Tuning a minibinder against a Spirochaetales polysaccharide deacetylase family protein

Target sequence: MITAYLTIDDVPSKITPSIVDYLSQKQIEPIMFCWGKRVQNNKKNAIYALQHKMLLQNHSFTHPRFSDLSLDQSIEEIEKTETVLESLYKEAGVTRPFKLFRFPFGDKGGQNEDALQDYLKNHGFTQLDHSGILPSEYEKIDIPKNQADCFDVKWTFDYAEYQVRPNAGFSVEDSISRANVRFGTPYGDHPKNGAAPAKVKAEQIILIHDHEETEAMHKNYFEDLINALLLRGMRFVKPIRRLD

Starting binder sequence: SEYDRQMDLLFQEALDAFEHGQMDEGVNLLLLAIEVAEFSGDPARVESAYAEARALVRRFFYR

The two are predicted to dock like this:
Amino acid sequence: MITAYLTIDDVPSKITPSIVDYLSQKQIEPIMFCWGKRVQNNKKNAIYALQHKMLLQNHSFTHPRFSDLSLDQSIEEIEKTETVLESLYKEAGVTRPFKLFRFPFGDKGGQNEDALQDYLKNHGFTQLDHSGILPSEYEKIDIPKNQADCFDVKWTFDYAEYQVRPNAGFSVEDSISRANVRFGTPYGDHPKNGAAPAKVKAEQIILIHDHEETEAMHKNYFEDLINALLLRGMRFVKPIRRLD
Amino acid sequence: SEYDRQMDLLFQEALDAFEHGQMDEGVNLLLLAIEVAEFSGDPARVESAYAEARALVRRFFYR
């Protein structure tokens, strides 16, 4: 059995309520990483998500590549969205349990990477409790310690469905093929059918996106992609923050 | 062998992830390729998988 945290980038949009309804029906509690600017432009949908037990967290204000920013600009992007989230939680009457941040594009800030990790640590941001990949496994392949022990939220599987666009040549079926490579085909006919290892580690962090553009290309893409993981025996569990 | 083909696919996906700045996904794909090698039961394949994973880590994390 594969356990996972569900994480959703680029919340909110016009389709956020239908995503929330589907997840509520499935009893899945995700983390939703929000652009502060999109929250301001779609506050009703963000409040709806909070009132339905979705955890909204920081994905910068305008979703820039942090390597293109000065350190001061980077901190401003984070703090503006923290201010937006603080006001949003108060308005919705919901207590925010902890602070999480995910870098847009996975871009950790280039020359500012170390300073941004110090900033995140010193301002109460943390990683999720991720038992599926141990620091010792990172050391065995020479990953630098500061990359393995980070304070932003990573992922272990990206559906990459954001690529589904007109004339892009990438479909929701291509995203499902990525799941076949990582987790095997459904029905337990499993790792021999595409090299999926016999042991997929527990505590996956799944990345999917809240994009109207993807919905326009494939109606109900979000539901189809989550159902595909459920069909492969994945169980979504309540996200737990790393405790130090 | 089928194990070698599967490992090659995962290493290629890891390389693609690193080239697109998806560093965490790339690392996870390297670890998955090593698990395929370990499942094969062939110590030489395991050693080769670690060598290739470390080479990619050196290329993308120490530049």
């Amino acid at each position: 059995m594969i356990t996972a945290y569900l994480t959703i980038d680029d919340v909110p949009s016009k389709i956020t309520p239908s995503i929330v309804d589907y997840l509520s029906q499935k009893q899945i509690e995700p983390i939703m990483f929000c652009w502060g600017k999109r929250v301001q432009n779609n506050k009703k949908n963000a409040i709806y998500a909070l009132q339905h037990k979705m955890l909204l967290q920081n994905h910068s204000f305008t979703h820039p590549r942090f390597s293109d920013l000065s350190l001061d600009q980077s901190i401003e992007e984070i703090e503006k969205t923290e201010t937006v989230l603080e006001s949003l939680y108060k308005e919705a009457g919901v207590t925010r349990p902890f602070k999480l941040f995910r870098f847009p594009f996975g871009d950790k800030g280039g020359q500012n990477e170390d300073a941004l990790q110090d900033y995140l640590k010193n301002h109460g941001f943390t990683q999720l409790d991720h038992s599926g990949i141990l620091p010792s496994e990172y050391e065995k392949i020479d990953i630098p310690k500061n990359q393995a022990d980070c304070f932003d939220v990573k992922w272990t599987f990206d559906y990459a469905e954001y690529q589904v666009r007109p004339n892009a040549g990438f479909s929701v079926e291509d995203s499902i093929s990525r799941a076949n490579v990582r987790f095997g085909t459904p029905y337990g006919d499993h790792p021999k059918n595409g090299a999926a290892p016999a042991k997929v580690k527990a505590e996956q962090i799944i990345l999917i996106h809240d994009h109207e553009e993807t919905e326009a290309m494939h109606k109900n893409y979000f539901e189809d992609l989550i159902n595909a993981l459920l069909l492969r025996g994945m169980r979504f569990v309540k996200p737990i923050r790393r405790l130090d | 062998s089928e194990y070698d083909r599967q490992m090659d696919l995962l290493f290629q996906e890891a390389l693609d992830a690193f080239e697109h700045g998806q560093m965490d996904e790339g690392v996870n794909l390297l670890l998955l390729a090593i698990e395929v090698a370990e499942f094969s039961g062939d110590p030489a394949r395991v050693e080769s998988a670690y060598a290739e994973a470390r080479a990619l880590v050196r290329r993308f994390f120490y530049r």

All structures and effects on binding here are computed, not measured, and reflect how a structure prediction model judges the interface.

Round 1. Q: What does the binder mutation Leu31Trp do? A: It is expected to hurt. Leu31, in the binder's second helix, rests against target Glu137, Tyr138 and Ile141. With tryptophan there, the model cannot place the binder reliably, perhaps because the large ring does not fit where leucine does. The starting binder remains the parent sequence.

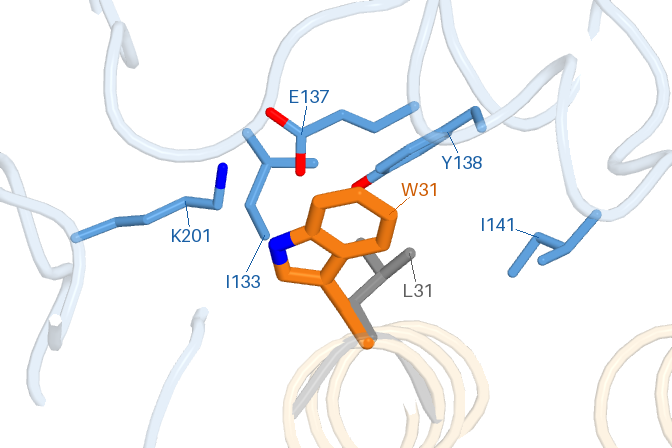
Leu31Trp overlaid on the parent pose near target Glu137, Tyr138 and Ile141, with the old side chain gray, the new one orange and target residues blue. Throughout, dashed lines are the polar contacts of just the one model drawn; the text goes by what most predictions agree on, which may be fewer bonds.

Round 2. Q: How does Gln6Glu/Phe61His fare? A: Predicted affinity falls. Gln6, in the first helix, only grazes target Lys192, while Phe61, in the third, lies against target Ile143, Pro144 and Gln147. The variant's placement is uncertain. A smaller, more polar histidine may cover that largely nonpolar patch poorly, though neither mutation is tested alone.

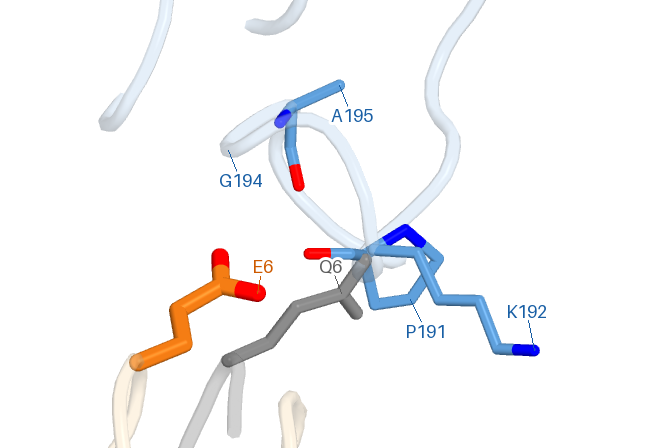
Gln6Glu near target Pro191 and Lys192.

Round 3. Q: What follows from Asp24Trp/Val57His? A: Predicted affinity falls sharply. Asp24, in the second helix, forms a salt bridge with target Lys108 and touches target Lys154. Val57, in the third, meets target Ile141, Asp142 and Ile143. No dependable pose emerges. Tryptophan cannot supply the charge pair, and histidine puts a polar ring beside greasy side chains, so either could contribute.

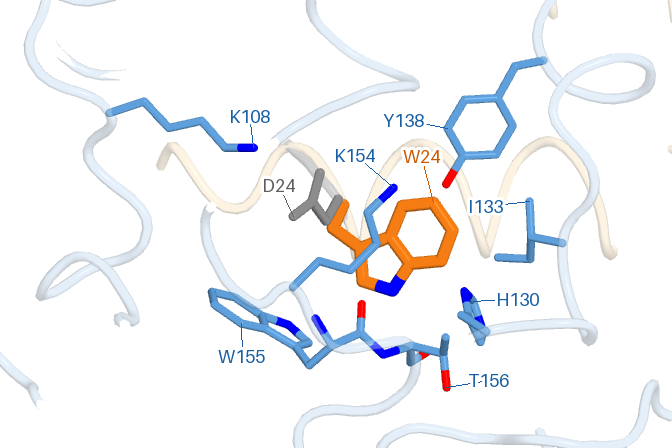
Asp24Trp overlaid on the parent pose near target Lys108, Lys154 and Trp155.

Round 4. Q: What is the effect of Val27Trp? A: The variant is inferior by the score. Val27, in the second helix, nestles against target Tyr138 and Ile143, and the model is unsure where the tryptophan variant sits. Both residues are hydrophobic, which suggests that size or shape also matters here.

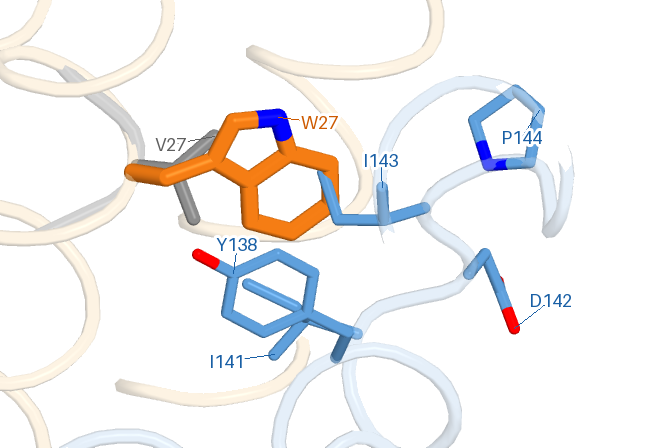
Val27Trp overlaid on the parent pose near target Tyr138 and Ile143.

Round 5. Q: And Gln22Leu/Leu29Lys? A: The pair is expected to reduce affinity. Gln22, in the loop before the second helix, brushes target Tyr162, and Leu29, within that helix, brushes target Arg182. Such faint contacts do little to explain why the pose becomes uncertain, although a lysine near that arginine could be repelled.

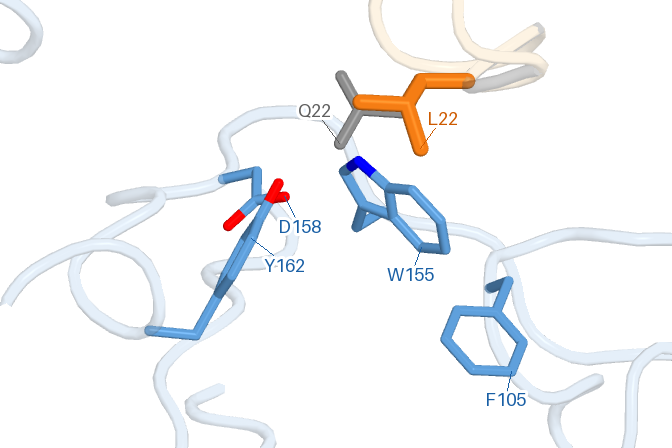
Gln22Leu overlaid on the parent pose near target Phe105 and Tyr162.

Round 6. Q: How does Val27Tyr/Val57Tyr compare with the parent sequence? A: Predicted affinity is much lower. The two valines reach target Ile143 from neighboring helices, with Val27 also against target Tyr138 and Val57 against target Ile141 and Asp142. The variant has no trustworthy placement. As in round 4, aromatic bulk may crowd a surface suited to compact side chains.

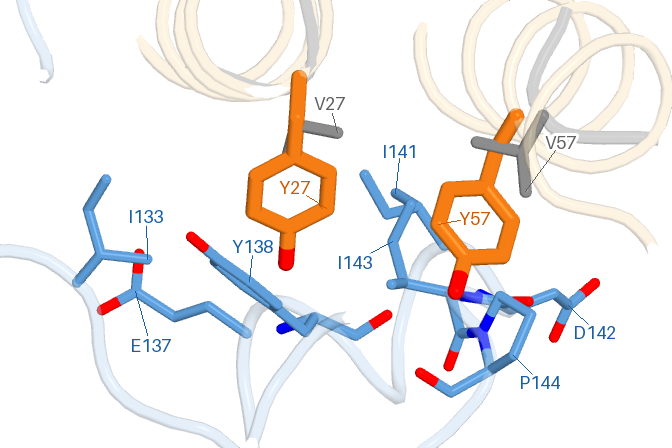
Val27Tyr/Val57Tyr overlaid on the parent pose near target Tyr138, Ile141 and Ile143.

Round 7. Q: What does Met23Lys/Phe39Asn bring? A: Predicted affinity rises greatly. Met23 and Phe39, at opposite ends of the second helix, have no consistent contact with the target. Lys23 now forms a salt bridge with target Glu113, and Asn39 lightly touches target Val181. Binder Asp24 also gains contact with target Trp155, while binder Leu31 loses target Ile141. The new charge pair is a plausible cause, but the mutations are not separated. This variant becomes the parent sequence.

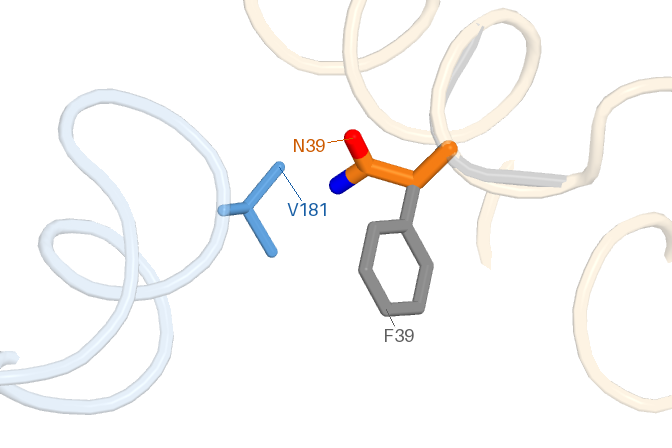
Phe39Asn beside target Val181, with the old binder overlaid on the new pose.

Round 8. Q: What happens with Glu35Asp? A: It is expected to enhance affinity. Glu35, in the second helix, touches target Val181. Aspartate keeps that contact and also lies against target Arg182, forming a salt bridge, while binder Asn39 gains a hydrogen bond to the backbone of target Val181. The charge is unchanged, so the shorter side chain probably positions it better. Asp35 joins the parent sequence.

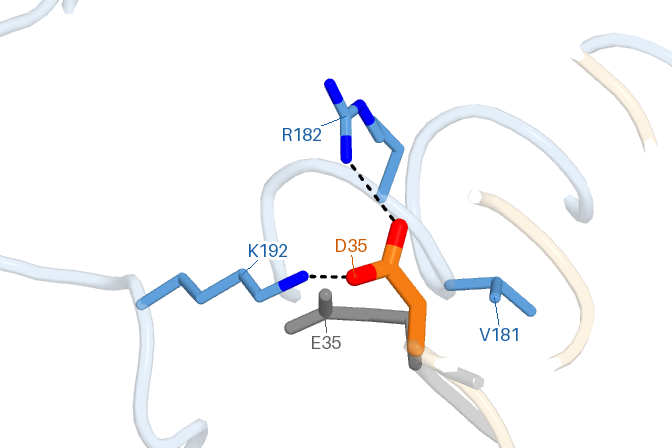
Glu35Asp beside target Val181 and Arg182.

Round 9. Q: Where does Gln22Glu/Asn28Ser lead? A: The variant is superior by the score. In the parent sequence, Gln22 now rests on target Phe105; glutamate keeps that contact and adds a salt bridge with target Arg65. In the second helix, Asn28 leans on target Trp155, whereas the smaller serine only skims the target from Trp155 to Asp158. Binder Glu25 gains contact with target Asp158. The added charge pair may explain the gain, though serine could share in it. Both mutations are carried forward.

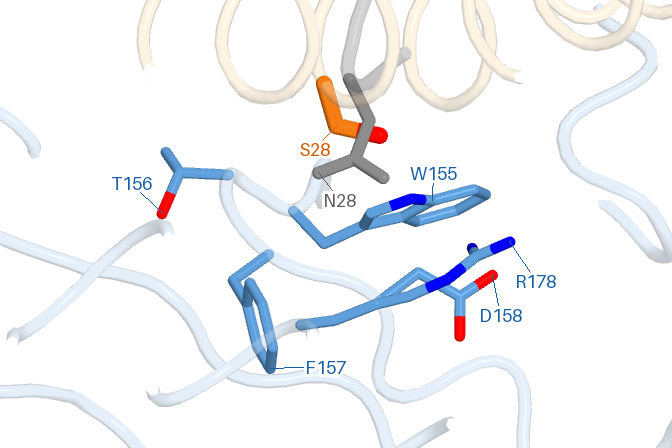
Asn28Ser near target Trp155, Thr156, Phe157 and Asp158.

Round 10. Q: What comes of Leu10Phe/Tyr62His? A: Predicted affinity is about the same. In the first helix, phenylalanine makes fuller contact with target Arg178 than Leu10 does. Near the binder's C-terminus, Tyr62 hydrogen-bonds to the backbone of target Asp142 and rests on target Pro144, while histidine only grazes target Pro144 and Asn146. A gain and a loss may cancel, or both may be minor. The parent sequence stays.

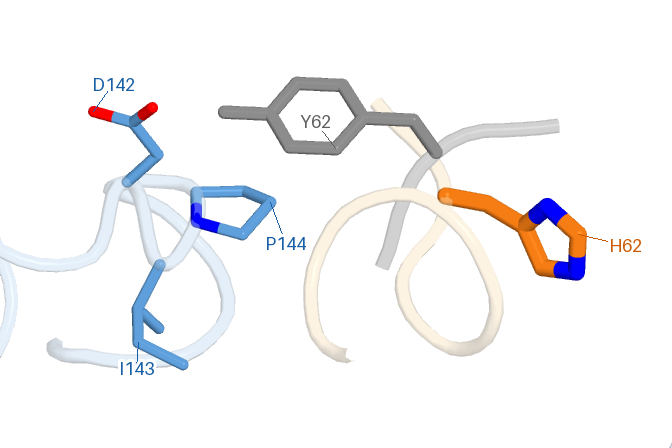
Tyr62His near target Asp142, Ile143 and Pro144.

Round 11. Q: How does Glu22Arg/Val27Thr perform? A: It is expected to hurt. Arg22 still touches target Phe105, but brings a positive charge up to target Arg65, where glutamate makes a salt bridge. Thr27 keeps valine's contacts with target Tyr138 and Ile143, though its hydroxyl makes it more polar. Binder Lys23 gains a backbone hydrogen bond with target Gly106, and binder Glu25 loses its hydrogen bond to target Trp155 and its contact with target Asp158. Charge reversal is a likely cause, consistent with round 9, but threonine may contribute.

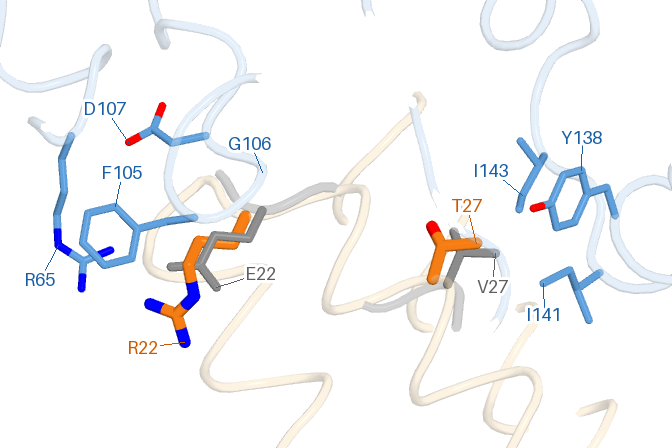
Glu22Arg/Val27Thr near target Arg65, Phe105, Tyr138 and Ile143.

Round 12. Q: What about Asp24Tyr/Phe61Leu? A: Predicted affinity drops steeply. Asp24 pairs with target Lys108 and touches target Lys154 and Trp155, while Phe61 covers target Ile143, Pro144 and Gln147. The model cannot settle on a pose for the variant. As in round 3, a bulky neutral ring replaces the aspartate, which may be the main cost, though leucine's share is unknown.

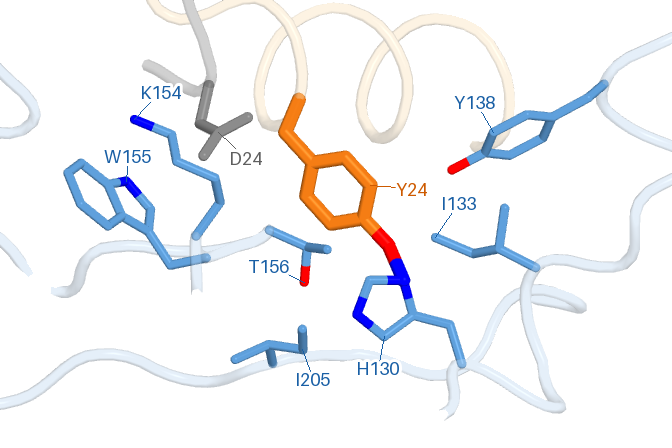
Asp24Tyr near target Lys154, Trp155 and Thr156.

Round 13. Q: What does Asn39Leu/Phe61Met do? A: Predicted affinity is essentially unchanged. Leu39 trades asparagine's hydrogen bond to the backbone of target Val181 for nonpolar contact with the same residue. Met61 keeps phenylalanine's contacts with target Ile143, Pro144 and Gln147. Neither that hydrogen bond nor an aromatic ring at 61 seems essential, and the parent sequence is retained.

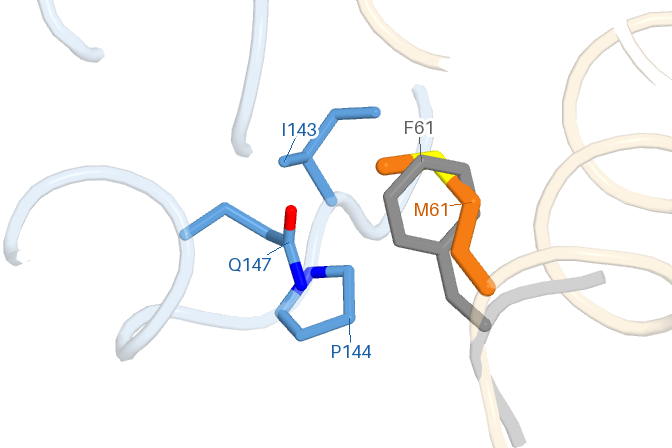
Phe61Met against target Ile143, Pro144 and Gln147.

Round 14. Q: What is the result of Leu31Glu/Tyr50Glu? A: The variant is far inferior by the score. Leu31 touches target Glu137, and Tyr50, in the third helix, lies over target Lys140 and Ile141. With both changed, the binder's position is unresolved. Glu31 would face another negative charge, and Glu50 would offer a charged group in place of a ring that covers nonpolar surface. Either could be costly.

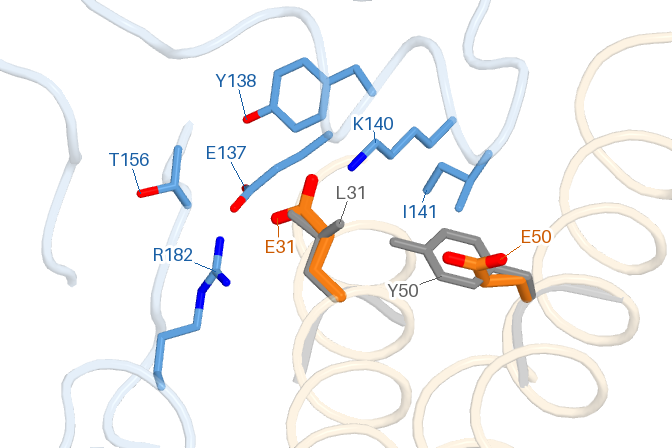
Leu31Glu/Tyr50Glu overlaid on the parent pose near target Glu137, Lys140 and Ile141.

Round 15. Q: What is the effect of Asp24Lys? A: It is expected to reduce affinity severely, and no reliable pose is found. Aspartate sits near target Asp152, so a positive charge might look attractive. But it also bridges to target Lys108 and touches target Lys154, both of which would be expected to repel lysine. This single mutation, together with rounds 3 and 12, suggests that the site favors a small acidic side chain.

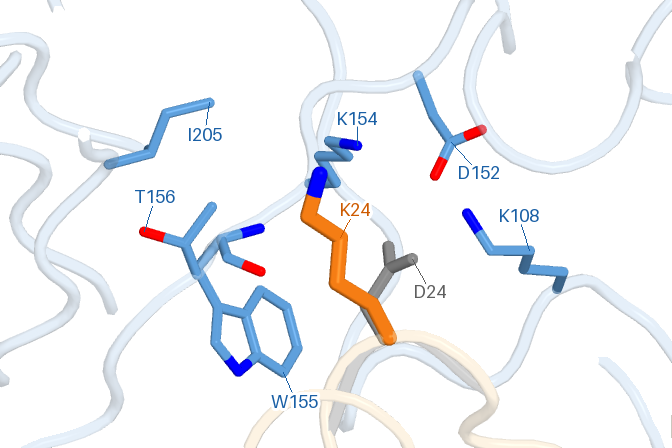
Asp24Lys overlaid on the parent pose near target Lys108, Asp152 and Lys154.

Round 16. Q: How does Asp35Leu/Tyr50Ala turn out? A: Predicted affinity is lower. Leu35 still touches target Arg182, but loses the salt bridge and the contact with target Val181. Ala50 no longer reaches target Lys140 or Ile141. Binder Asn39 also loses its hydrogen bond to target Val181, while binder Glu13 gains one to target Gln163. That addition apparently does not offset the losses at the two mutated sites.

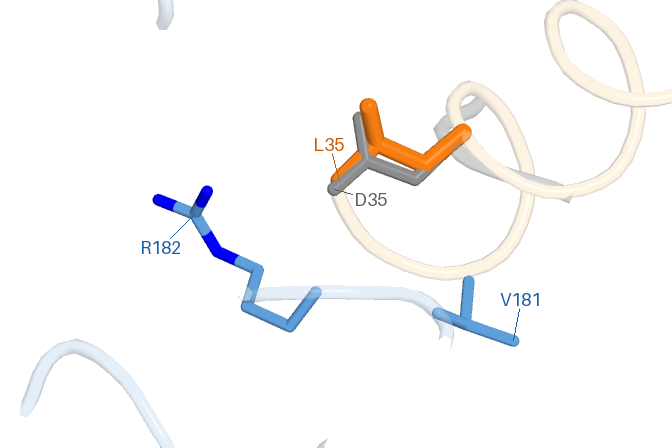
Asp35Leu beside target Val181 and Arg182.

Round 17. Q: What happens with Glu25Val/Tyr50Asp? A: Predicted affinity is far lower. Glu25, in the second helix, hydrogen-bonds to target Trp155 and lies against it and target Asp158, despite sharing the latter's charge. Neither Val25 nor Asp50 keeps a lasting contact with the target, and the binder shifts position. Valine's side chain cannot hydrogen-bond, and aspartate lacks tyrosine's broad surface. Every replacement of Tyr50 accompanies a predicted loss, although always alongside another mutation.

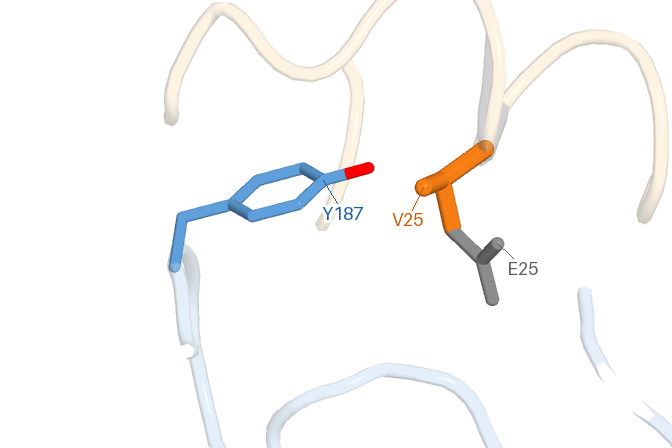
Glu25Val with target Tyr187, the old binder overlaid on the new pose.

Round 18. Q: What does His20Glu/Ile34Trp change? A: Predicted affinity holds roughly level. In the first helix, Glu20 turns histidine's contact with target Arg65 into a salt bridge. In the second, Ile34 only brushes target Ile141, whereas tryptophan rests on it and on target Lys140. Binder Lys23 and Asp24 gain backbone hydrogen bonds with target Gly106, and Lys23 touches target Lys108. However, binder Tyr50 loses target Lys140, and binder Arg54 loses both its hydrogen bond to that residue's backbone and its contact with target Ile141. Tryptophan may simply take over surface the third helix already uses. The parent sequence stands.

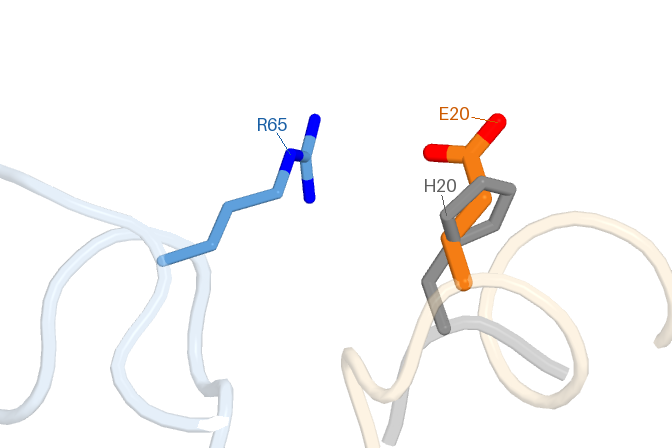
His20Glu beside target Arg65.

The best design overall comes from round 9 and carries Gln22Glu/Met23Lys/Asn28Ser/Glu35Asp/Phe39Asn. Its predicted affinity is much higher than the starting binder's, and its interface is modelled with confidence.

Final binder sequence: SEYDRQMDLLFQEALDAFEHGEKDEGVSLLLLAIDVAENSGDPARVESAYAEARALVRRFFYR

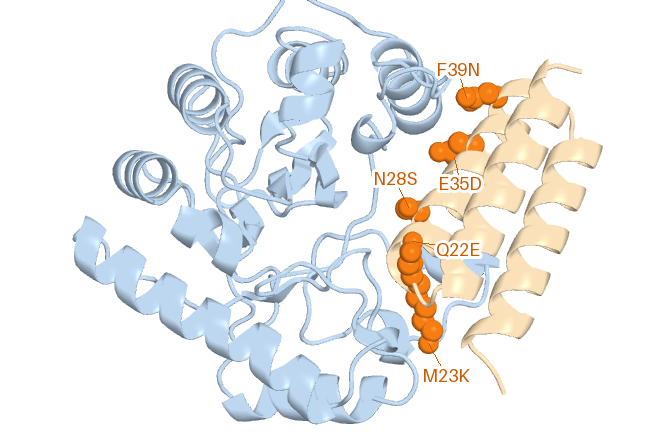
The final complex, with the target pale blue, the binder pale orange and the side chains that differ from the start as orange spheres.

What does this target want from a binder? The predictions favor well-placed charges along the second helix and the loop before it: binder Glu22 for target Arg65, Lys23 for target Glu113, Asp24 for target Lys108 and Asp35 for target Arg182. Single mutations support the two aspartates, while the evidence for Glu22 and Lys23 comes from pairs. The final model also retains binder Glu25's hydrogen bond to target Trp155 and binder Glu13's salt bridge with target Arg178.

Against the target stretch from Glu137 to Pro144, the predictions favor nonpolar side chains of fitting size: valine at binder positions 27 and 57, leucine at 31, tyrosine at 50, and phenylalanine or methionine at 61. Position 39 appears to accept asparagine or leucine. They disfavor aromatic bulk at 24, 27 and 31, positive charge at 24 and probably 22, and, on paired evidence, larger rings at 57 or small or acidic residues at 50. New contacts appear to bring little when they displace existing ones.